# Mutations in a minibinder designed against citrate lyase acyl carrier protein

The target is the citrate lyase acyl carrier protein from the Asgard group.

Target sequence: MKIKKSAQAGSLESCDILISVEPNKQGSGVEINLDSPAYKQFGQQILEEIKEIVEKMNIQDVKIDAIDKGSLSYTIKARTETALLRASESEEDNE

Starting binder sequence: PPGEWSKKQRRKMFRKVFRRLKKIGHKISKRRLRRIVDRVLTKHGGRVDFLEAYILVLYMALN

Modelled complex:
């Protein structure tokens, strides 16, 4: 799966996470920047959950910015996958 | 204000997620999945589109 455009999923509301993705240069790999009020305690876990979805979707080169507002693991994974799906489509999914 | 999801949209969400969970071998009762669908769609209302809501329901059900 290839990242073709910038896309987002989620929000800056309480208990949510805003995931923004954009293409990265071929060979640059996965770059993740995380802003979280729980960075010290859960930052590494949040990063690993985002990376897990990137790997599951077989994406090699992507730049991701994540702004966490106290989200749960299922929310992190869902927003990451949604943003990546949106960024990998050339058109909306009508199916 | 954000619109509410219609009964038809909620049934579509339920069917699509249930089918996906069945395909991957994840067992869940229809009652539990309906509660998850209703919770997600009520919490987010019209602020999210179908894809966002679908993926949220899916990951909550797998949790």
């Amino acid at each position: 799966m290839k990242i073709k455009k910038s896309a987002q999923a989620g929000s800056l509301e309480s208990c949510d996470i805003l995931i923004s993705v954009e293409p990265n240069k071929q060979g640059s790999g996965v770059e993740i920047n995380l802003d979280s009020p729980a960075y010290k305690q859960f930052g590494q876990q949040i990063l690993e959950e985002i990376k897990e979805i990137v790997e599951k979707m077989n994406i090699q080169d992507v730049k991701i910015d994540a702004i966490d507002k106290g989200s749960l693991s299922y929310t992190i994974k869902a927003r990451t996958e949604t943003a990546l799906l949106r960024a990998s489509e050339s058109e909306e999914d009508n199916e | 204000p954000p619109g509410e999801w219609s009964k038809k949209q909620r049934r579509k969400m339920f069917r699509k997620v249930f089918r996906r969970l069945k395909k991957i071998g994840h067992k869940i009762s229809k009652r539990r999945l309906r509660r998850i669908v209703d919770r997600v769609l009520t919490k987010h209302g019209g602020r999210v589109d179908f894809l966002e809501a679908y993926i949220l329901v899916l990951y909550m059900a797998l949790n």

All structures and binding effects described here are computed predictions, and none has been measured.

## R32L+H44A+R47Q+L51Q

The predicted effect of R32L+H44A+R47Q+L51Q is strongly negative, so the starting design remains the parent, the best design so far. Of the mutated binder residues, only Leu51 in helix 3 has a firm contact, against target Thr82. His44 and Arg47 graze the target, and Arg32 has no lasting contact. The candidate has no reliable binding pose, possibly because glutamine makes a nonpolar contact polar, though the mutations cannot be separated.

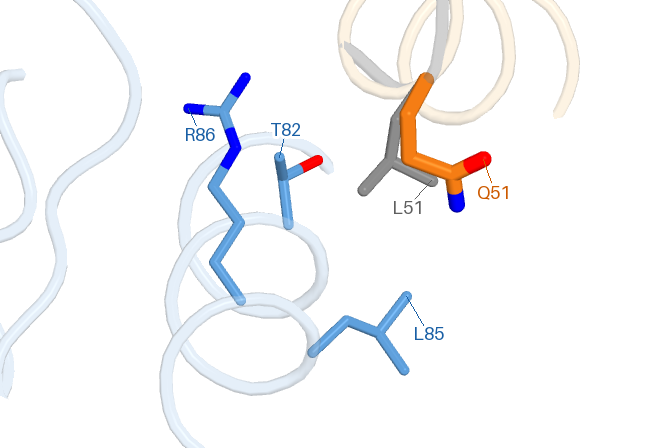
L51Q near target Thr82, Leu85 and Arg86, with the old side chain in gray, the new one in orange and target residues in blue. Here and below, any dashes link polar atoms that lie close in one sampled model; a bond that most other predictions lack is treated as absent in the text.

## P1N

P1N comes out about level with the parent in the prediction and is not kept. Neither proline nor asparagine at the binder's N-terminus engages the target. A hydrogen bond from binder Glu52 to the backbone of target Gly10 disappears, which suggests that this bond is dispensable.

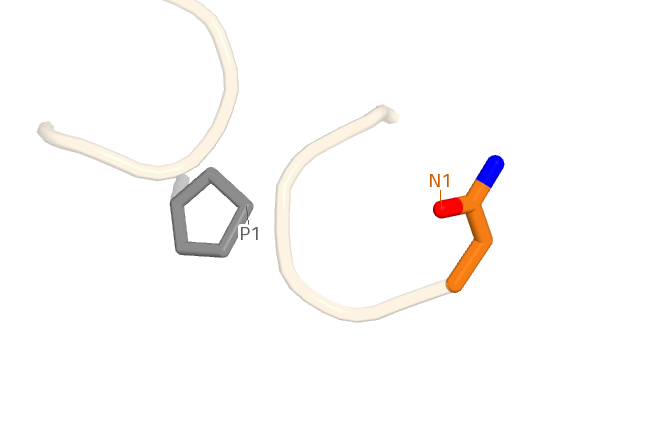
P1N, with no target residue close enough to draw.

## R47P+E52I+Y59F+M60Y

R47P+E52I+Y59F+M60Y falls far behind in the prediction and cannot be placed confidently on the target. In the parent's helix 3, Glu52 forms salt bridges with target Arg79 and Arg86, while Tyr59 hydrogen-bonds to target Lys56 and Glu81. Isoleucine removes the charge and phenylalanine the hydroxyl. Either loss could matter, as could the loop proline or a bulkier replacement for binder Met60 against target Tyr74.

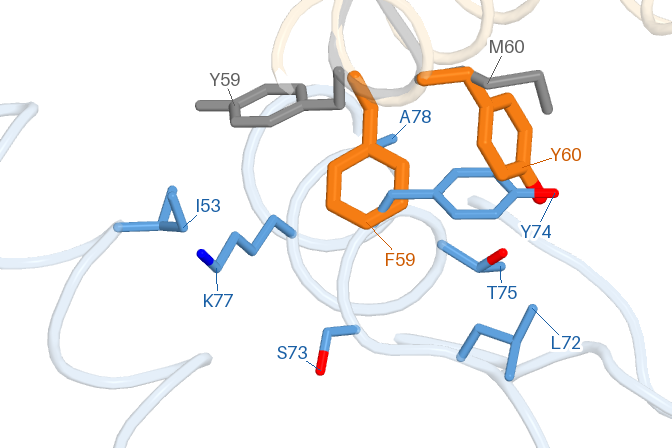
Y59F+M60Y with nearby target residues, including Ile53, Tyr74, Lys77 and Ala78.

## I55V+L56P+Y59W+M60Q

For I55V+L56P+Y59W+M60Q, the predicted effect is large and negative. These mutations alter the face of helix 3 that covers target Tyr74, Ala78 and Glu81, and no dependable pose remains. Proline lacks the backbone amide hydrogen that a helix relies on, so distortion is plausible, although the other changes in size and polarity may contribute.

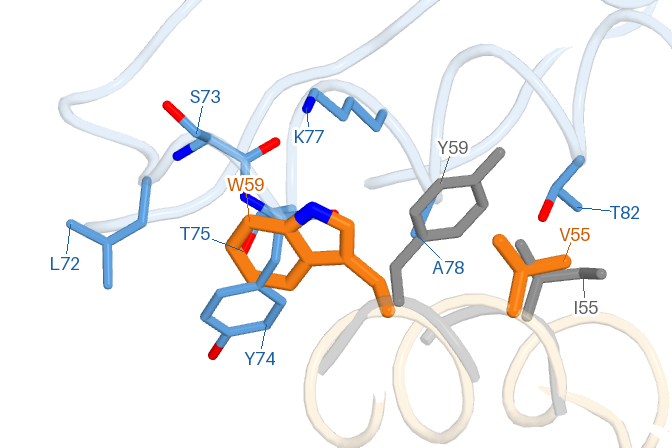
I55V+Y59W with nearby target residues, including Tyr74, Lys77, Ala78 and Thr82.

## R47T+D49G+I55L+L56N

The prediction puts R47T+D49G+I55L+L56N far behind, with its position on the target uncertain. Glycine cannot form the salt bridge that binder loop residue Asp49 makes with target Arg86. Asparagine also puts a polar amide where binder Leu56 rests on target Tyr74 and Ala78. Both are plausible costs, but neither is isolated here.

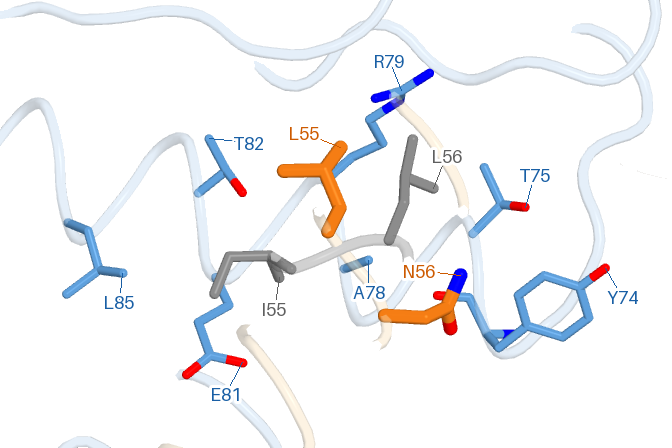
I55L+L56N with nearby target residues, including Tyr74, Ala78, Glu81 and Leu85.

## L56I

L56I alone has a strongly negative predicted effect. The parent's leucine lies against target Tyr74 and Ala78, whereas the isoleucine candidate has no convincing pose. The two side chains are equal in size and similarly hydrophobic, which points to shape: isoleucine branches next to the backbone and may fit poorly where the helices meet.

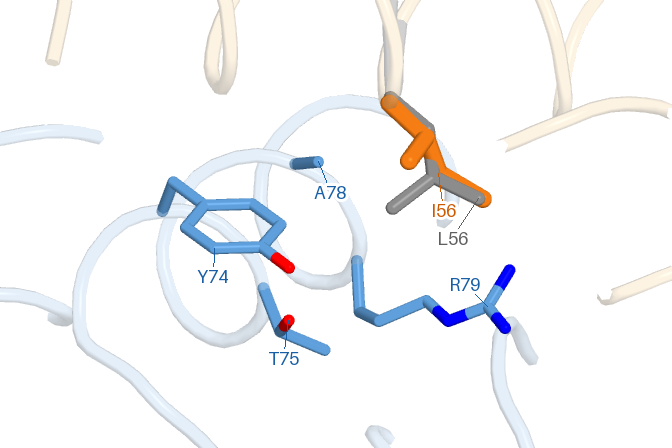
L56I beside target Tyr74, Thr75, Ala78 and Arg79.

## N63V

The predicted effect of N63V is roughly neutral, and the parent stays. Asn63, at the binder's C-terminus, only brushes target Tyr74, while valine settles against it. A nonpolar side chain suits an aromatic neighbor, but the added contact brings no evident gain.

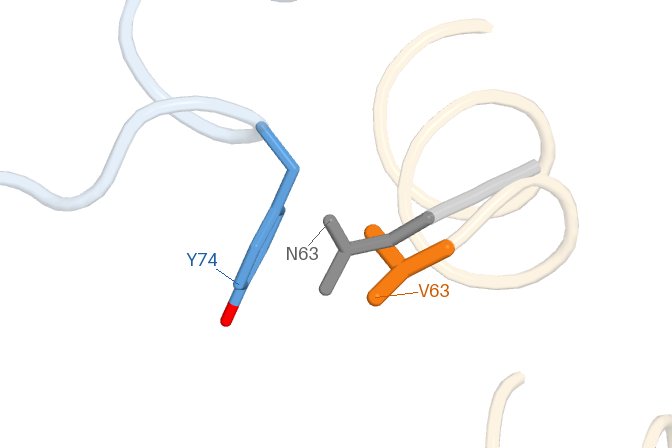
N63V beside target Tyr74.

## H44F+D49A+E52R+L56I

H44F+D49A+E52R+L56I comes out far behind in the prediction, without a reliable pose. It removes the binder's acidic partners for target Arg79 and Arg86 and brings in a positive charge likely to repel them. However, L56I is already very damaging alone, so the cost of the charge changes is unknown.

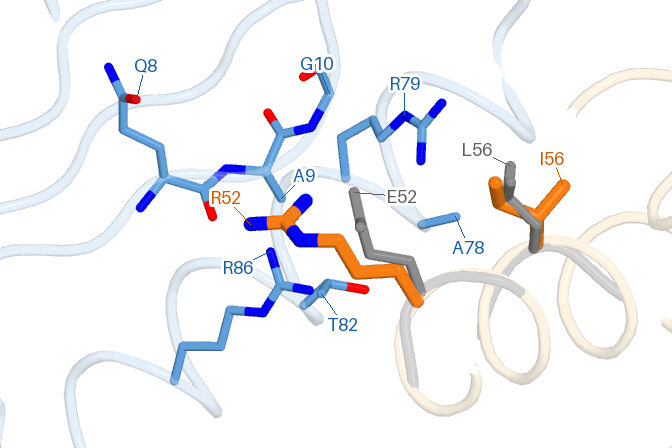
E52R+L56I with nearby target residues, including Gly10, Ala78, Arg79 and Arg86.

## K16N+H44W+L51Q+E52Y

K16N+H44W+L51Q+E52Y has a large negative predicted effect and leaves the binding mode unresolved. Binder Lys16 and His44 make little or no contact in the parent. The likelier causes are therefore in helix 3, where tyrosine cannot replace the Glu52 salt bridges and glutamine is a polar substitute for Leu51 against target Thr82.

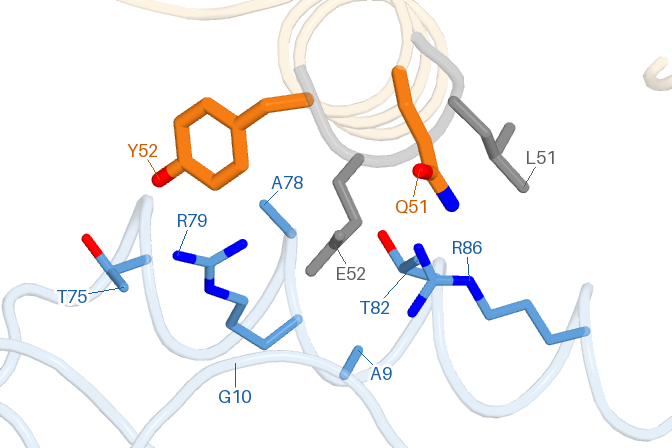
L51Q+E52Y with nearby target residues, including Gly10, Arg79, Thr82 and Arg86.

## I55M

I55M comes out far ahead in the prediction and becomes the new parent. Ile55, in the middle of binder helix 3, contacts target Ala78, Glu81 and Leu85. Methionine keeps only the contacts with Ala78 and Glu81, and binder Glu52 loses its hydrogen bond to target Gly10 and its packing against target Thr82.

The contacts thus do not explain the gain. One possibility is that methionine, which is flexible, unbranched and comfortable in a helix, lets helix 3 sit more favorably over the small Ala78 side chain.

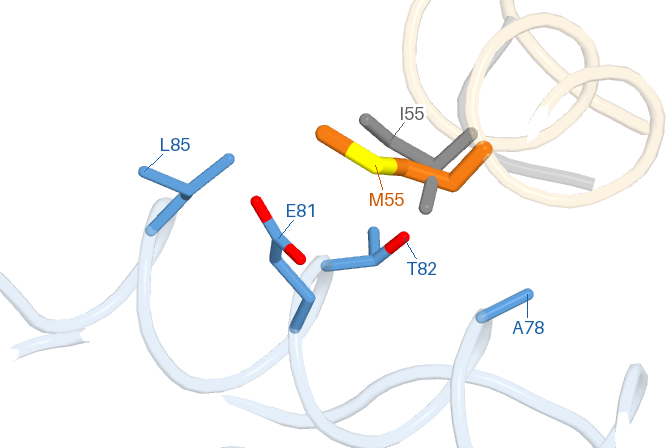
I55M beside target Ala78, Glu81, Thr82 and Leu85.

## H44T+E52N+L56F+Y59N

Against the Met55 parent, the predicted effect of H44T+E52N+L56F+Y59N is strongly negative. Binder Tyr59 spans target Ile53, Tyr74, Lys77, Ala78 and Glu81, a surface that asparagine is too small to cover. The candidate also loses the Glu52 charge and adds a bulky ring near target Ala78. Any of these changes could explain why no trustworthy pose emerges.

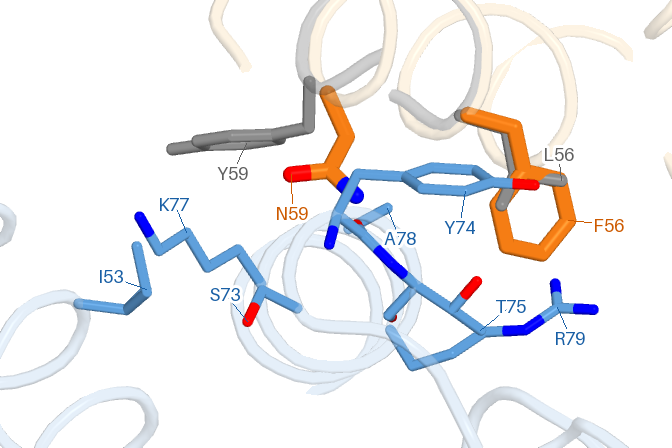
L56F+Y59N with nearby target residues, including Ile53, Tyr74, Lys77 and Ala78.

## E52Q

E52Q leaves the candidate far behind in the prediction, with no well-defined complex. Glutamine nearly matches glutamate in shape and can still form hydrogen bonds, but it is neutral. This suggests that binder position 52 needs its negative charge to pair with target Arg79 and Arg86.

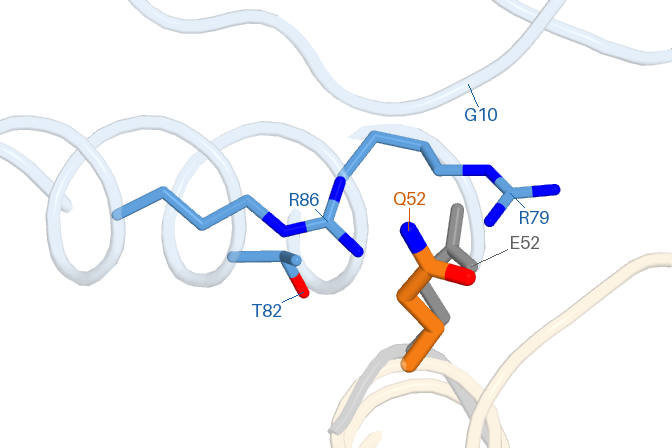
E52Q beside target Gly10, Arg79, Thr82 and Arg86.

## L51V

With L51V, the predicted effect is strongly negative and the pose becomes uncertain. In the current parent, Leu51 reaches target Thr82 and Leu85. Valine is also nonpolar, but it is shorter and less favorable in a helix, so it may fail to reach this patch.

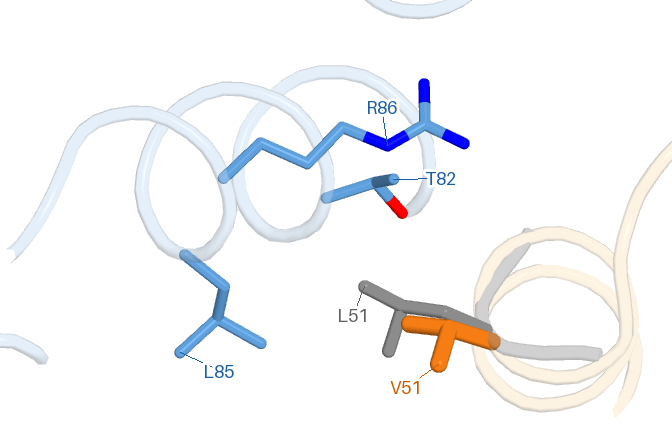
L51V beside target Thr82, Leu85 and Arg86.

## L51D

L51D also comes out far behind in the prediction and yields no dependable pose. Aspartate might be expected to attract nearby target Arg86, but it is a short, charged replacement for the leucine lying against target Thr82 and Leu85. Together with L51V, this implies that the site needs both length and nonpolar character.

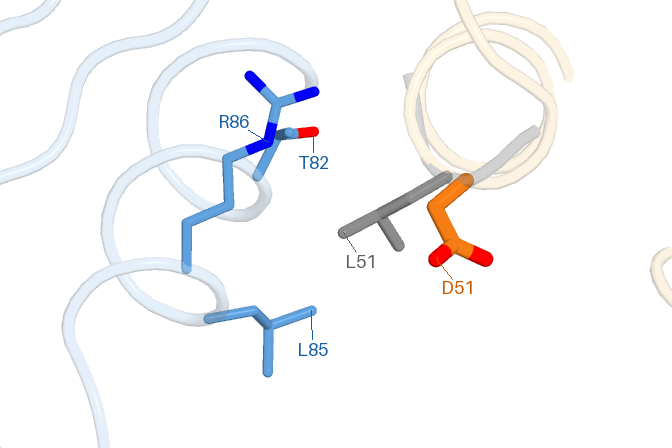
L51D beside target Thr82, Leu85 and Arg86.

## L51E+E52Q+Y59D+M60T

A large negative predicted effect follows from L51E+E52Q+Y59D+M60T, which cannot be positioned reliably. Charged or polar groups replace the binder side chains that cover target Leu85, Ile53 and Tyr74. Lost packing probably hurts, although E52Q alone suffices for a large drop.

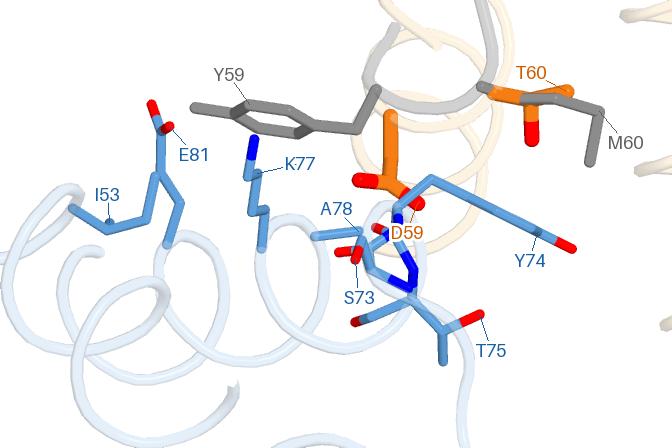
Y59D+M60T with nearby target residues, including Ile53, Tyr74, Lys77 and Glu81.

## P1N+D38N+R39I+G46S

The predicted effect of P1N+D38N+R39I+G46S is positive, and all four mutations join I55M in the parent. Binder positions 1 and 46 lie in loops, and 38 and 39 in helix 2. None holds a lasting target contact before or after mutation, so their contacts offer no explanation. An indirect effect on the binder's fold is possible. P1N is neutral in the starting design, and no single mutation can be credited here.

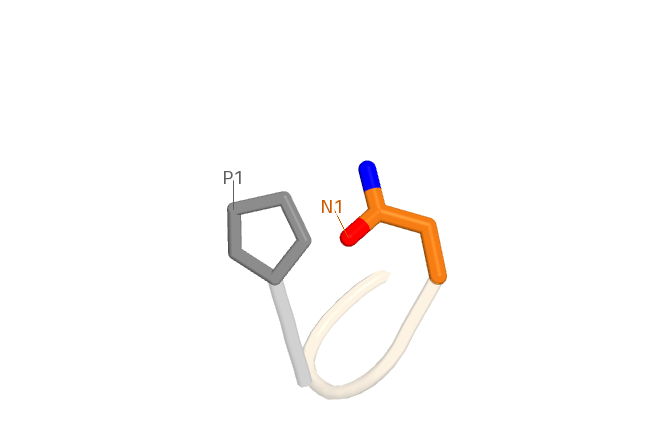
P1N, with no target residue within drawing distance.

## R20Q

R20Q comes out behind the new parent in the prediction. Arg20, in binder helix 1, sits near the similarly positive target Lys56, while glutamine makes no persistent contact. Removing that apparent repulsion would be expected to help, so the contacts do not account for the result. The arginine may instead contribute through the binder's overall charge or helix stability.

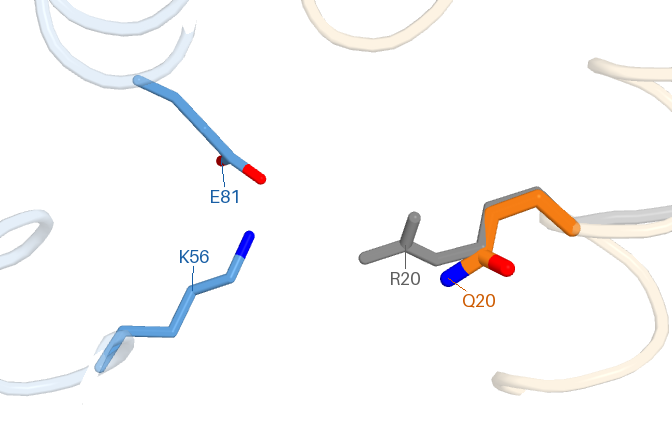
R20Q with target Lys56 and Glu81.

## R47N+L56P+Y59F+N63Y

The prediction places R47N+L56P+Y59F+N63Y far behind and finds no credible pose. Proline probably disrupts helix 3 where binder Leu56 now meets target Tyr74, Thr75 and Ala78. Phenylalanine also lacks the hydroxyl that links binder Tyr59 to target Lys56 and Glu81. These effects cannot be separated from those of the loop mutations.

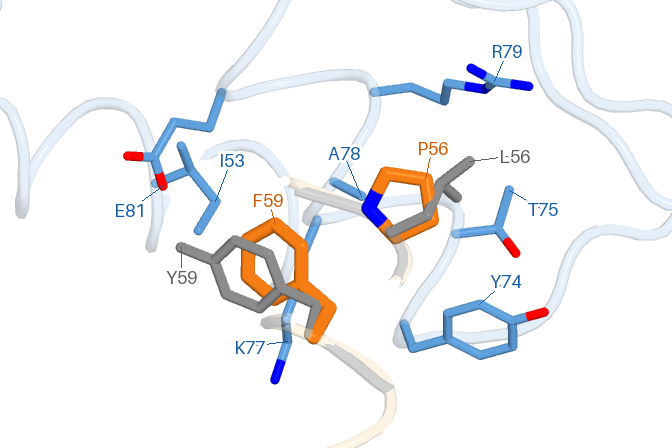
L56P+Y59F with nearby target residues, including Ile53, Tyr74, Ala78 and Glu81.

## L56M

L56M has a negative predicted effect and is not carried forward. Methionine retains leucine's contacts with target Tyr74, Thr75 and Ala78, but binder Glu52 loses its salt bridge to target Arg79. The longer side chain may disturb that neighboring pair. The penalty is milder than that of L56I in the starting design, consistent with a site that accepts a flexible chain more readily than branching next to the backbone.

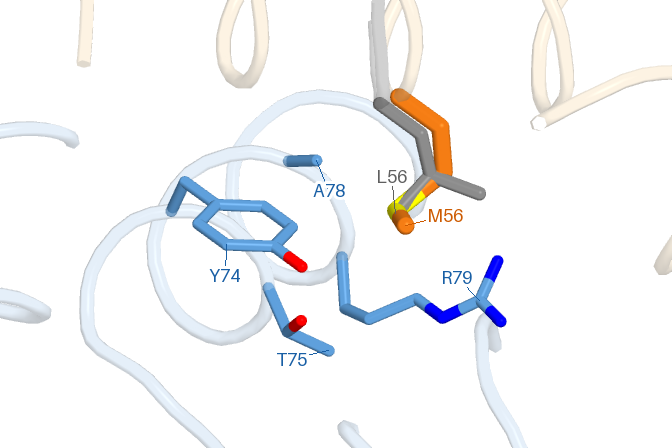
L56M beside target Tyr74, Thr75, Ala78 and Arg79.

## P1N+D38N+R39I+G46S+I55M and the target's preferences

The best design overall carries P1N+D38N+R39I+G46S+I55M. It comes out far ahead of the starting design in the prediction, and its interface is modelled with confidence.

Final binder sequence: NPGEWSKKQRRKMFRKVFRRLKKIGHKISKRRLRRIVNIVLTKHGSRVDFLEAYMLVLYMALN

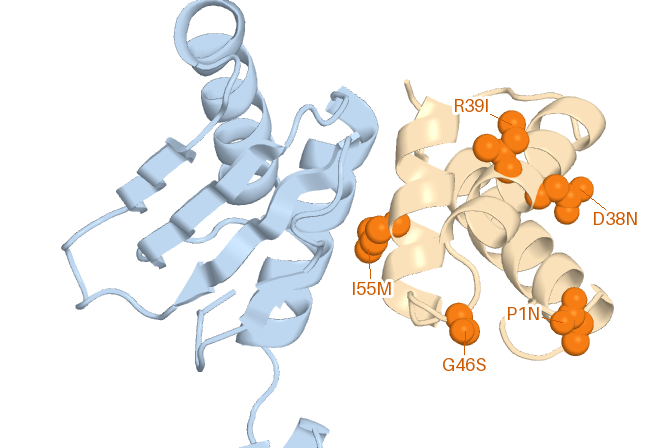
The whole final complex, with the target in pale blue, the binder in pale orange and the side chains that differ from the start as orange spheres.

The predictions favor a binder whose helix 3 presents a closely fitted, mostly nonpolar face to the target helix running from Ser73 to Arg86. Leucine is preferred at binder position 51, against target Thr82 and Leu85, and at 56, against target Tyr74, Thr75 and Ala78. Methionine is strongly favored over isoleucine at 55, over target Ala78 and Glu81. Alongside this face, binder position 52 calls for a negatively charged glutamate to pair with target Arg79 and Arg86.

Binder Tyr59 combines broad aromatic packing with hydrogen bonds to target Lys56 and Glu81. Binder Asp49 pairs with target Arg86, and binder Met60 covers target Tyr74. These residues appear worth keeping, although none is mutated alone.

The predictions disfavor neutralizing Glu52, replacing Leu51 with a shorter or charged residue, exchanging Leu56 even for isoleucine or methionine, and changing Arg20 to glutamine. Proline in helix 3 is probably best avoided too. Side-chain shape appears to matter as well as hydrophobicity, since even conservative mutations on this helix can cause large changes in predicted binding.